User: How does a small protein grip a surface where greasy side chains lie among acidic ones? That is the problem at this largely helical site on the co-chaperone protein HscB homolog.

The target sequence is: MTDITPEAQFDNFFALFEQPVQFEVNQDSLDQHLRLLQKRYHPDNVAKNQADIAQAQLQSEKYSALINQAYQTLSSPDSRASYLLDIADQAQNLEHSIADLDFLEDAMEMRMDLDDAIEGKDLPSLQQLHPQITERLAKQSERFSHAYDSQDWQTAIDATQKLKFLVKLNADVTTGLDDVAAAAHSDDDDLYV

The starting minibinder is: DRERRRLERLVRLINRFREKFPRYFGDFDDIDDPLDPPDPPPGDLPRVMEILSIFFWKFVLPR

Structure prediction before any mutation:
């Protein structure tokens, strides 16, 4: 068995952002640490501290890519859940078929209702769908957190698969709401009489 | 039969989904797509579940 290297410990995204290894995160804390890490590893600051400018730029690019990847991974519940399973060596079945027929039926019906509401710019339908989506997101997030802490990997994997779909739905309903709001504001500002 | 009625409802859902999103499911593309499943056989619940899972993952993957 090979020893864990110091660089392997630095590959833990939670450690990079000084966060506990758990599902719950404080987004403001993540945002604050992102800014500090970006400043610390900005090319201008790395170059000031090293004699070899070419090596300093390579170092800055490496850490900036790692920082951005870690932030993106930790900031969304689906990728955060996937990452937690991955570092626990339990991610092997994340892309296998979902065996929950009730969820699949509900998810497909929500997807169709959402697409209809977006196409029709149907604000009441979007406003009704949005809390339904966020409630399901919260349910699967809580379900993942409990399963992960209990080492119930099958349940944690199932919740992660469901989170991936629900995060996409939430992004789309949010964009649809923003688009309808923008159109309404533009119409109110028009003066043509 | 409750199970038969559910299976028939699920097949109709699959067909509605293909009609709604043709650009993901074959009418959009002449090339065989390994993620574009064939029409469901009648009375095969495990196959229907597999098709729904494939549709689910098509919406998770980037467009």
């Amino acid at each position: 068995m090979t020893d864990i290297t110091p660089e392997a410990q630095f590959d833990n995204f939670f450690a990079l952002f000084e966060q506990p290894v758990q599902f719950e995160v404080n987004q403001d804390s993540l945002d604050q640490h992102l800014r500090l890490l970006q400043k610390r590893y900005h090319p201008d600051n790395v170059a000031k501290n090293q004699a070899d400018i070419a090596q300093a730029q390579l170092q800055s690019e490496k850490y900036s890519a790692l920082i951005n990847q870690a932030y993106q991974t930790l900031s969304s519940p689906d990728s955060r859940a996937s990452y937690l399973l991955d570092i626990a060596d339990q991610a092997q079945n994340l892309e296998h078929s979902i065996a929950d027929l009730d969820f699949l039926e509900d998810a497909m019906e929500m997807r169709m209702d959402l697409d209809d509401a977006i196409e029709g710019k149907d604000l009441p339908s979007l406003q009704q769908l949005h809390p339904q989506i966020t409630e399901r997101l919260a349910k699967q997030s809580e379900r993942f957190s409990h399963a992960y802490d209990s080492q119930d990997w099958q349940t944690a994997i199932d919740a992660t698969q469901k989170l991936k779909f629900l995060v996409k739905l939430n992004a789309d309903v949010t964009t649809g709401l923003d688009d309808v709001a923008a159109a309404a504001h533009s119409d109110d500002d028009d003066l043509y009489v | 039969d409750r199970e038969r009625r559910r299976l028939e409802r699920l097949v109709r859902l699959i067909n509605r989904f293909r009609e709604k999103f043709p650009r993901y499911f074959g009418d959009f593309d002449d090339i065989d797509d390994p993620l574009d499943p064939p029409d469901p056989p009648p009375g095969d619940l495990p196959r229907v579940m597999e098709i729904l899972s494939i549709f689910f993952w098509k919406f998770v993957l980037p467009r």

Reply: It has to cover the nonpolar patches while giving nearby charges either partners or water. This binder uses its first and third helices to meet target Leu101, Leu104, Met108 and Met112, with basic side chains reaching the neighboring acids. All structures and binding outcomes here are computed, not measured.

User: Binder Arg9, in helix 1, forms a salt bridge with target Glu105, and Leu52, in helix 3, touches target Leu104. If I introduce R9E and L52Y, does binding go down?

Reply: Yes, predicted binding drops. No reliable bound arrangement emerges, so any reason is inference: Glu9 may repel target Glu105, and tyrosine may fit poorly at position 52.

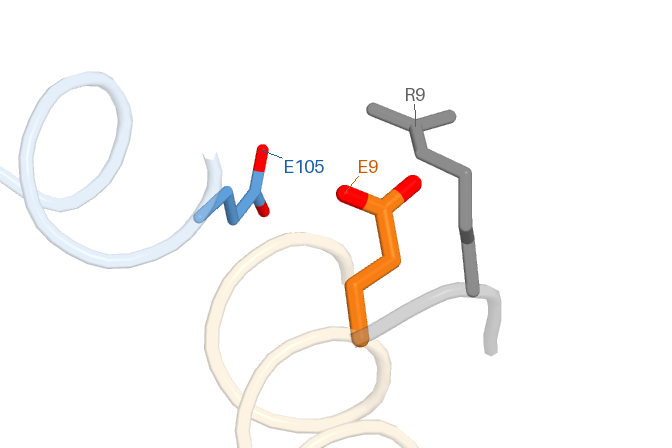
R9E is shown with target Glu105, with the old side chain gray, the new one orange and the target's residues blue. Only one of the repeated predictions is pictured each time, with dashes for its possible hydrogen bonds; the text goes by what most predictions agree on, which may be fewer bonds.

User: Binder Leu10 rests against target Leu101 and Glu105, and Phe21, in a loop, against target Arg111 and Asp115. Does combining R9A, L10Y and F21L lose or gain affinity?

Reply: It loses a great deal of predicted affinity, and its placement is uncertain. Alanine cannot keep the Arg9 salt bridge, and reshaping two packing residues may compound the loss.

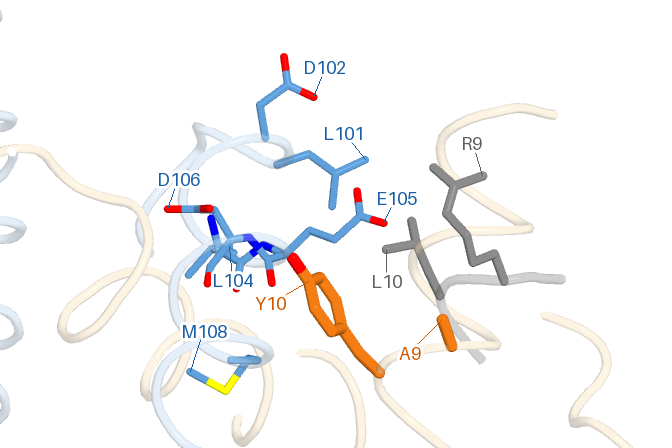
L10Y and R9A are overlaid on the earlier design's pose, near target Leu101, Leu104 and Glu105.

User: In helix 1, Phe17 touches target Met108, Arg111 and Met112, while Lys20 pairs with target Asp116 and Glu119. Is F17K with K20R and F21H an upgrade?

Reply: No, a large predicted downgrade, with no dependable contacts to inspect. Lys17 would put a positive charge beside two methionines and an arginine on the target, plausibly a poor substitute for a nonpolar ring.

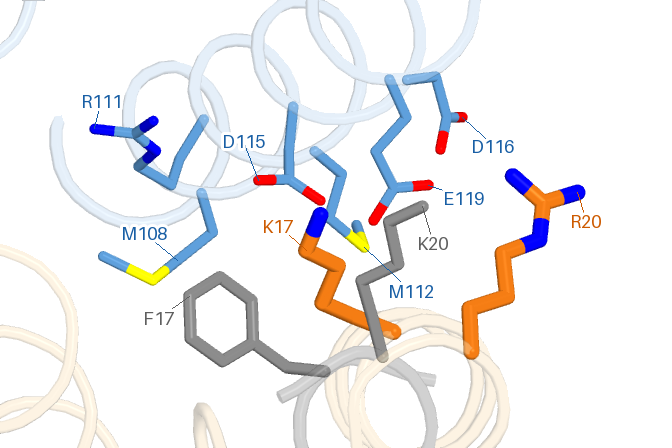
F17K and K20R are overlaid on the earlier design's pose, near target Met108, Met112, Asp116 and Glu119.

User: In helix 3, Ser53 hydrogen-bonds to the backbone of target Ile98, and Phe56 nestles among target residues including Ile98, Phe103, Leu104 and Phe165. Does a variant with F21N, S53Q and F56H bind more tightly?

Reply: No, modelled binding is weaker, and the complex is poorly defined. Histidine may be too polar for that pocket, though this round cannot separate the three changes.

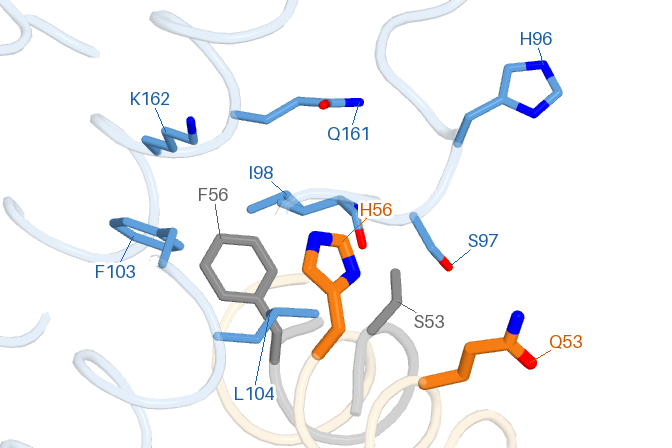
F56H and S53Q appear with target Ser97, Ile98, Phe103 and Leu104.

User: If I change both of those packing rings, Phe17 and Phe56, through F17Y and F56M, does binding go down?

Reply: Yes, it is predicted to drop, leaving no trustworthy geometry. Methionine is still nonpolar, so ring shape may matter at position 56, or the added hydroxyl may be unwelcome at 17.

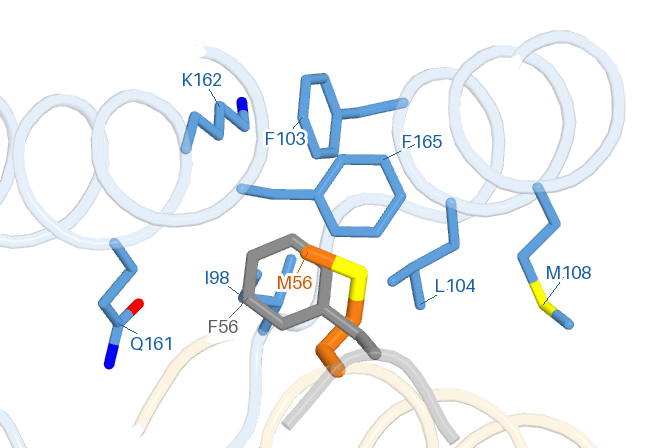
F56M appears among target Ile98, Phe103, Leu104 and Phe165.

User: Phe59, in helix 3, lies against target Arg111 and Phe165. Is affinity lost or gained with R9A, L52A and F59L?

Reply: It is lost in the prediction, which cannot place the binder firmly. All three side chains shrink, probably sacrificing some packing along with the bridge to target Glu105.

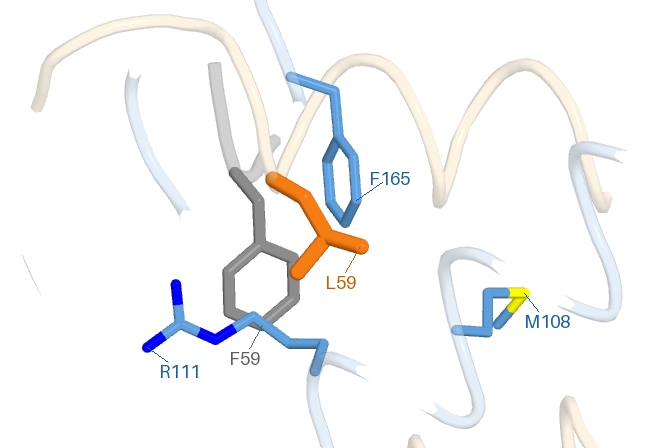
F59L is shown beside target Met108, Arg111 and Phe165.

User: Arg6, in helix 1, touches target Leu101 and forms salt bridges with Asp102 and Glu105. Is R6E with L10F and L52A an upgrade?

Reply: No, a steep computed downgrade, without a settled binding mode. Reversing a charge beside two target acids is a likely contributor, though replacing both leucines could also hurt.

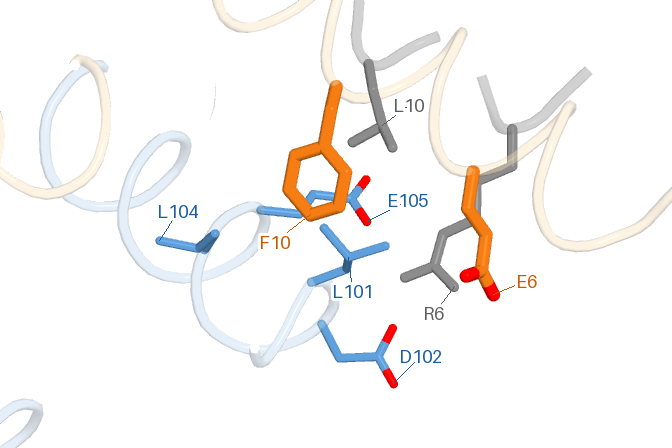
L10F and R6E appear with target Leu101, Asp102, Leu104 and Glu105.

User: Returning to the binder residues around target Arg111 and Met112, does F17Y with K20R and F59L give tighter binding?

Reply: No, predicted binding is probably weaker, and there are no reliable contacts to explain it. F17Y recurs in a losing combination but is never tested alone. The starting design remains the parent sequence, the best so far, on which each round builds.

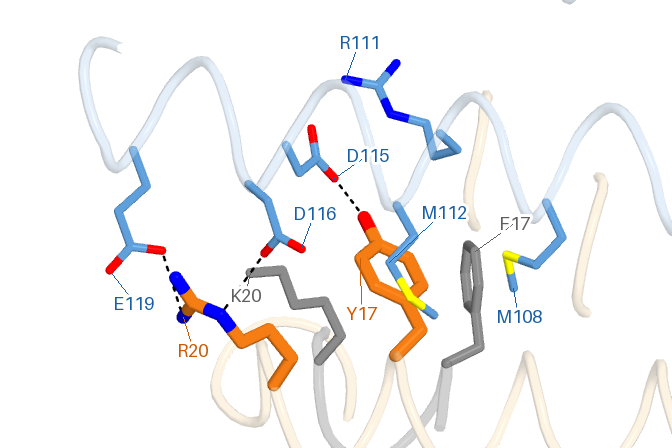
F17Y and K20R appear with target Met108, Arg111, Met112, Asp116 and Glu119.

User: Binder Phe21 still touches target Arg111 and Asp115, Leu52 touches Leu104, and Phe59 touches Arg111 and Phe165. If I introduce F21Y, L52M and F59L, does binding go down?

Reply: No, predicted binding goes up, and all three changes enter the parent sequence. Tyr21 hydrogen-bonds to target Asp115 and the Arg111 backbone while leaning on Met112. Met52 reaches across target Leu101, Leu104, Glu105 and Met108, and Leu59 keeps the old partners. Target Met108 now meets binder Phe55 instead of Phe56.

Tyrosine plausibly helps by keeping the ring and adding a hydrogen-bond donor, while flexible methionine may fill space that alanine leaves empty and tyrosine fits badly. Neither can take sole credit.

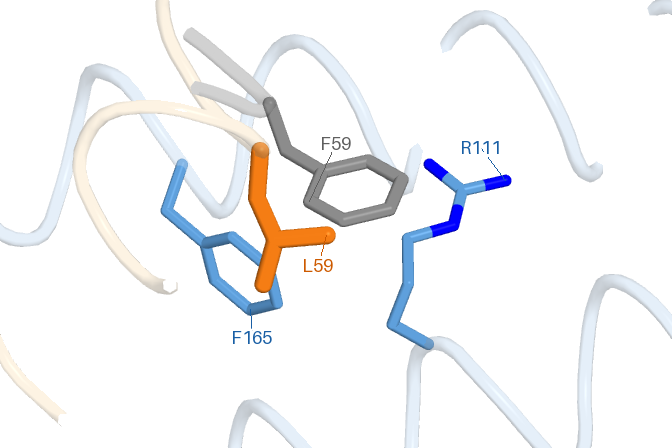
F59L is shown with target Arg111 and Phe165.

User: Binder Ser53 retains its hydrogen bond to target Ile98, and Phe55, also in helix 3, has that Met108 contact. Does S53K with F55L lose or gain affinity?

Reply: It gains predicted affinity, so both changes carry forward. Lys53 lies along target Ser97 and Ile98 without the hydrogen bond, Leu55 only grazes Met108, and binder Arg6 loses its bridge to target Glu105. These contacts do not readily explain the gain.

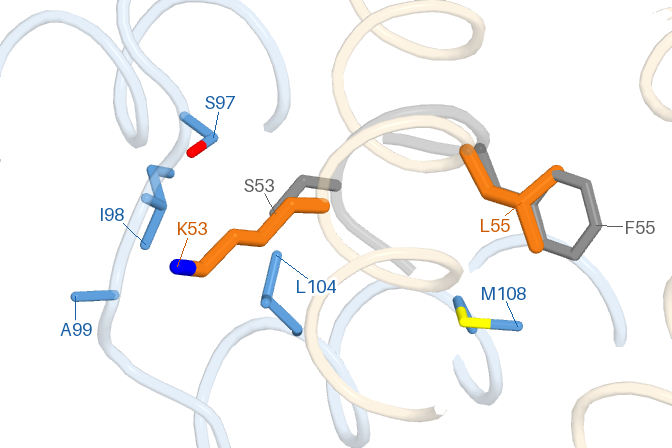
S53K and F55L appear with target Ser97, Ile98 and Met108.

User: Met49, in helix 3, touches target Leu101, while the binder's terminal Arg63 has no lasting target contact. Is M49H with R63M an upgrade?

Reply: No, a predicted downgrade. His49 keeps the Leu101 contact and hydrogen-bonds to the backbone of target Ala99, and binder Arg16 gains bridges to target Asp113 and Asp116. However, binder Leu59 and Val60 lose target Phe165, and Lys53 loses Ser97. The lost packing may outweigh the polar gains.

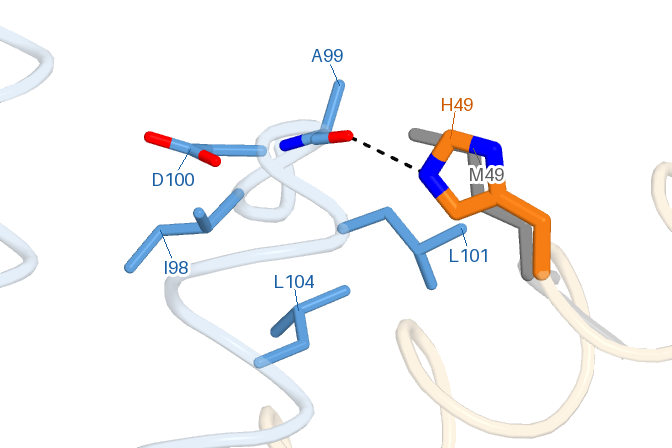
M49H is shown near target Ala99, Asp100 and Leu101.

User: In the parent sequence, helix 3 sets Trp57 against target Leu94 and Glu95, and Val60 against target Lys164 and Phe165. Ile31, in helix 2, makes no steady contact. Do I31V, W57K and V60Q tighten binding?

Reply: No, binding is expected to weaken. Lys57 only brushes target Ser97, Gln60 scarcely reaches target Lys168, and Leu59 loses Phe165. Giving up nonpolar packing probably costs more than the salt bridges gained by binder Arg6 and Arg16 return.

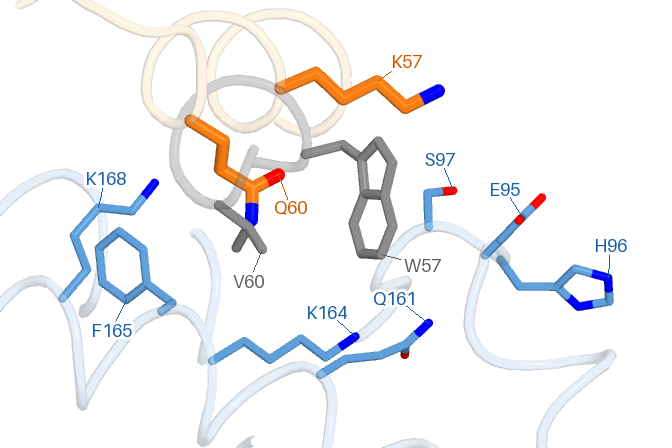
W57K and V60Q appear with target Glu95, Ser97, Lys164, Phe165 and Lys168.

User: Arg5, in helix 1, has no steady target partner. If I introduce R5E, along with V60E beside target Phe165 and R63M at the terminus, does binding go down?

Reply: Yes, computed binding drops. Yet Glu60 keeps the Phe165 contact and forms a salt bridge with target Lys168. The cause may lie elsewhere: the binder sheds two arginines while facing an acidic site, and its Lys53 and Trp57 lose target Ser97 and Glu95, respectively.

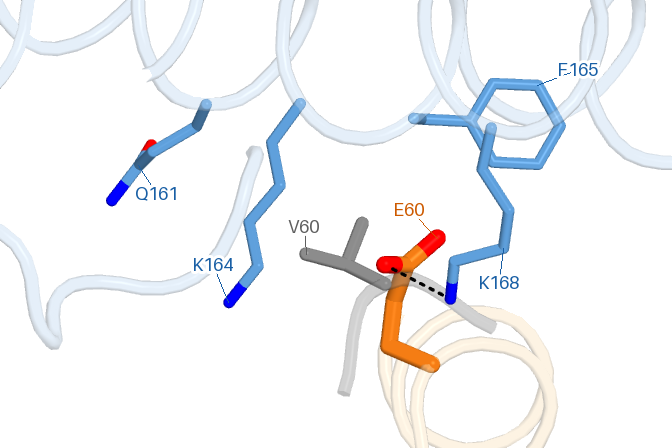
V60E is shown with target Lys164, Phe165 and Lys168.

User: Pro34, in helix 2, makes no steady target contact, while binder Met49 and Val60 keep their partners. Is affinity lost or gained with P34L, M49H and V60E?

Reply: Predicted affinity is gained, and this becomes the parent sequence. His49 hydrogen-bonds to the backbone of target Ala99, Glu60 touches Phe165 without the Lys168 bridge, and Leu34 has no steady partner. Binder Lys53 trades target Ser97 for Ala99, and Arg16 bridges to target Asp113 and Asp116, as it also does in losing variants.

The contacts leave the reason open. M49H and V60E each lose in combinations containing R63M, so keeping Arg63 may matter, or removing a proline may steady helix 2.

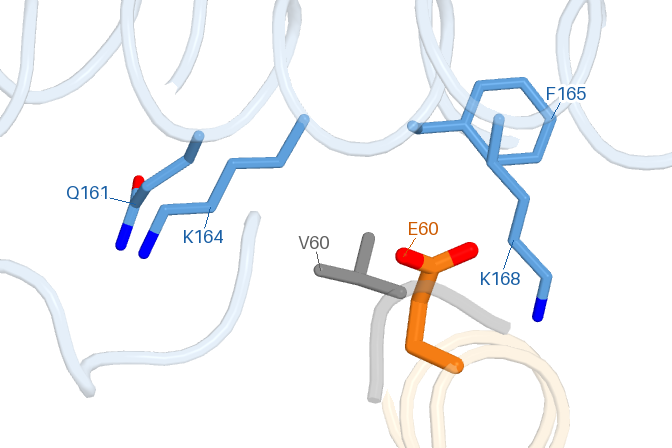
V60E appears near target Gln161, Lys164, Phe165 and Lys168.

User: Binder Arg6 again pairs with target Asp102 and Glu105, Glu60 touches Phe165, and Arg18 in helix 1 has no steady partner. Is R6L with R18E and E60Q an upgrade?

Reply: No, a large predicted downgrade, with no convincing complex. Leucine cannot form the Arg6 salt bridges, and R18E may further reduce attraction to the acidic surface.

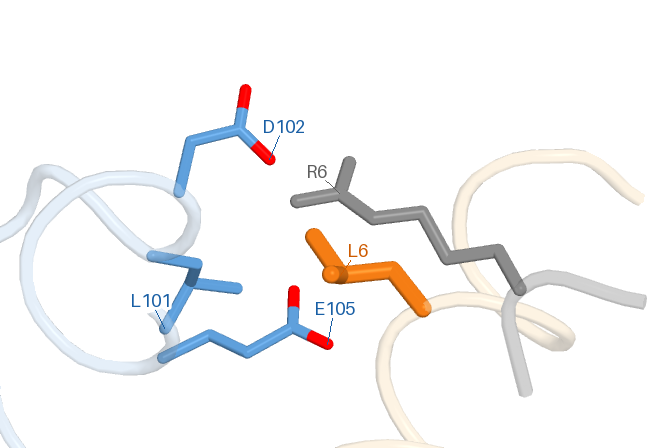
R6L is shown with target Leu101, Asp102 and Glu105.

User: Binder Lys53 now rests on target Ala99 and Leu104, with Arg6 and Glu60 placed as before. Does a variant with R6I, K53M and E60D bind more tightly?

Reply: No, modelled binding is far weaker, and the binder's position is unresolved. Losing Arg6 is again a suspect, although the other changes may contribute.

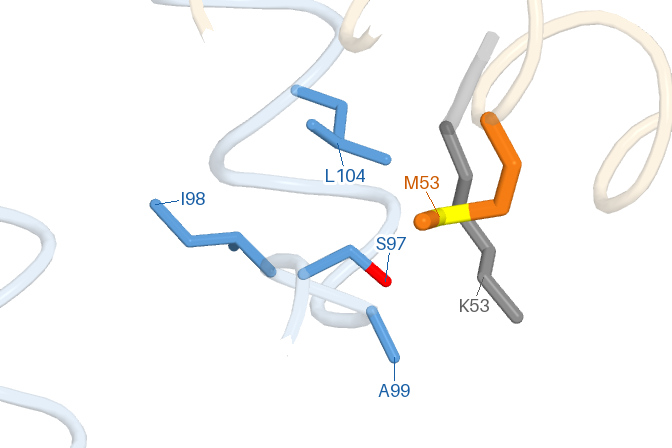
K53M is overlaid on the earlier design's pose, near target Ser97, Ile98, Ala99 and Leu104.

User: Which design is best overall?

Reply: The one carrying F21Y, P34L, M49H, L52M, S53K, F55L, F59L and V60E. It is predicted to bind far better than the start, with a confidently modelled interface.

Its sequence is: DRERRRLERLVRLINRFREKYPRYFGDFDDIDDLLDPPDPPPGDLPRVHEIMKILFWKLELPR

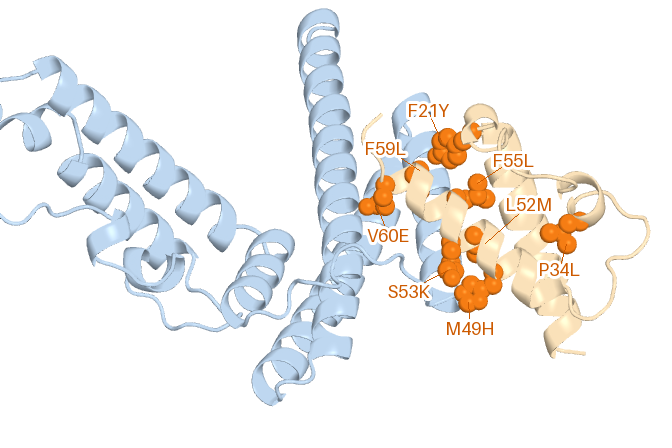
The whole complex shows the target in pale blue and the binder in pale orange, with side chains that differ from the start as orange spheres.

User: What does this target want from a binder?

Reply: The predictions favor nonpolar packing bordered by positive charge. On binder helix 1, Arg6, Arg9, Arg16 and Lys20 meet the target's acids, while Leu10, Leu13 and Phe17 cover the stretch from target Leu101 to Met112. In the following loop, Tyr21 offers both a ring and a hydrogen bond to target Asp115.

On helix 3, they favor flexible Met52 across target Leu104 and Met108, and aromatic Phe56 in the pocket by target Phe103 and Phe165. His49 supplies a hydrogen bond to the target backbone, Lys53 and Glu60 contribute packing, and leucine suffices at 55 and 59.

They most consistently disfavor combinations that remove Arg6. Those replacing Arg9, Leu10, Phe17 or Phe56, or putting alanine or tyrosine at 52, also fare poorly, though every round bundles changes, so these preferences are inferred. Avoid trading nonpolar packing for extra salt bridges, which do not by themselves ensure better predicted binding.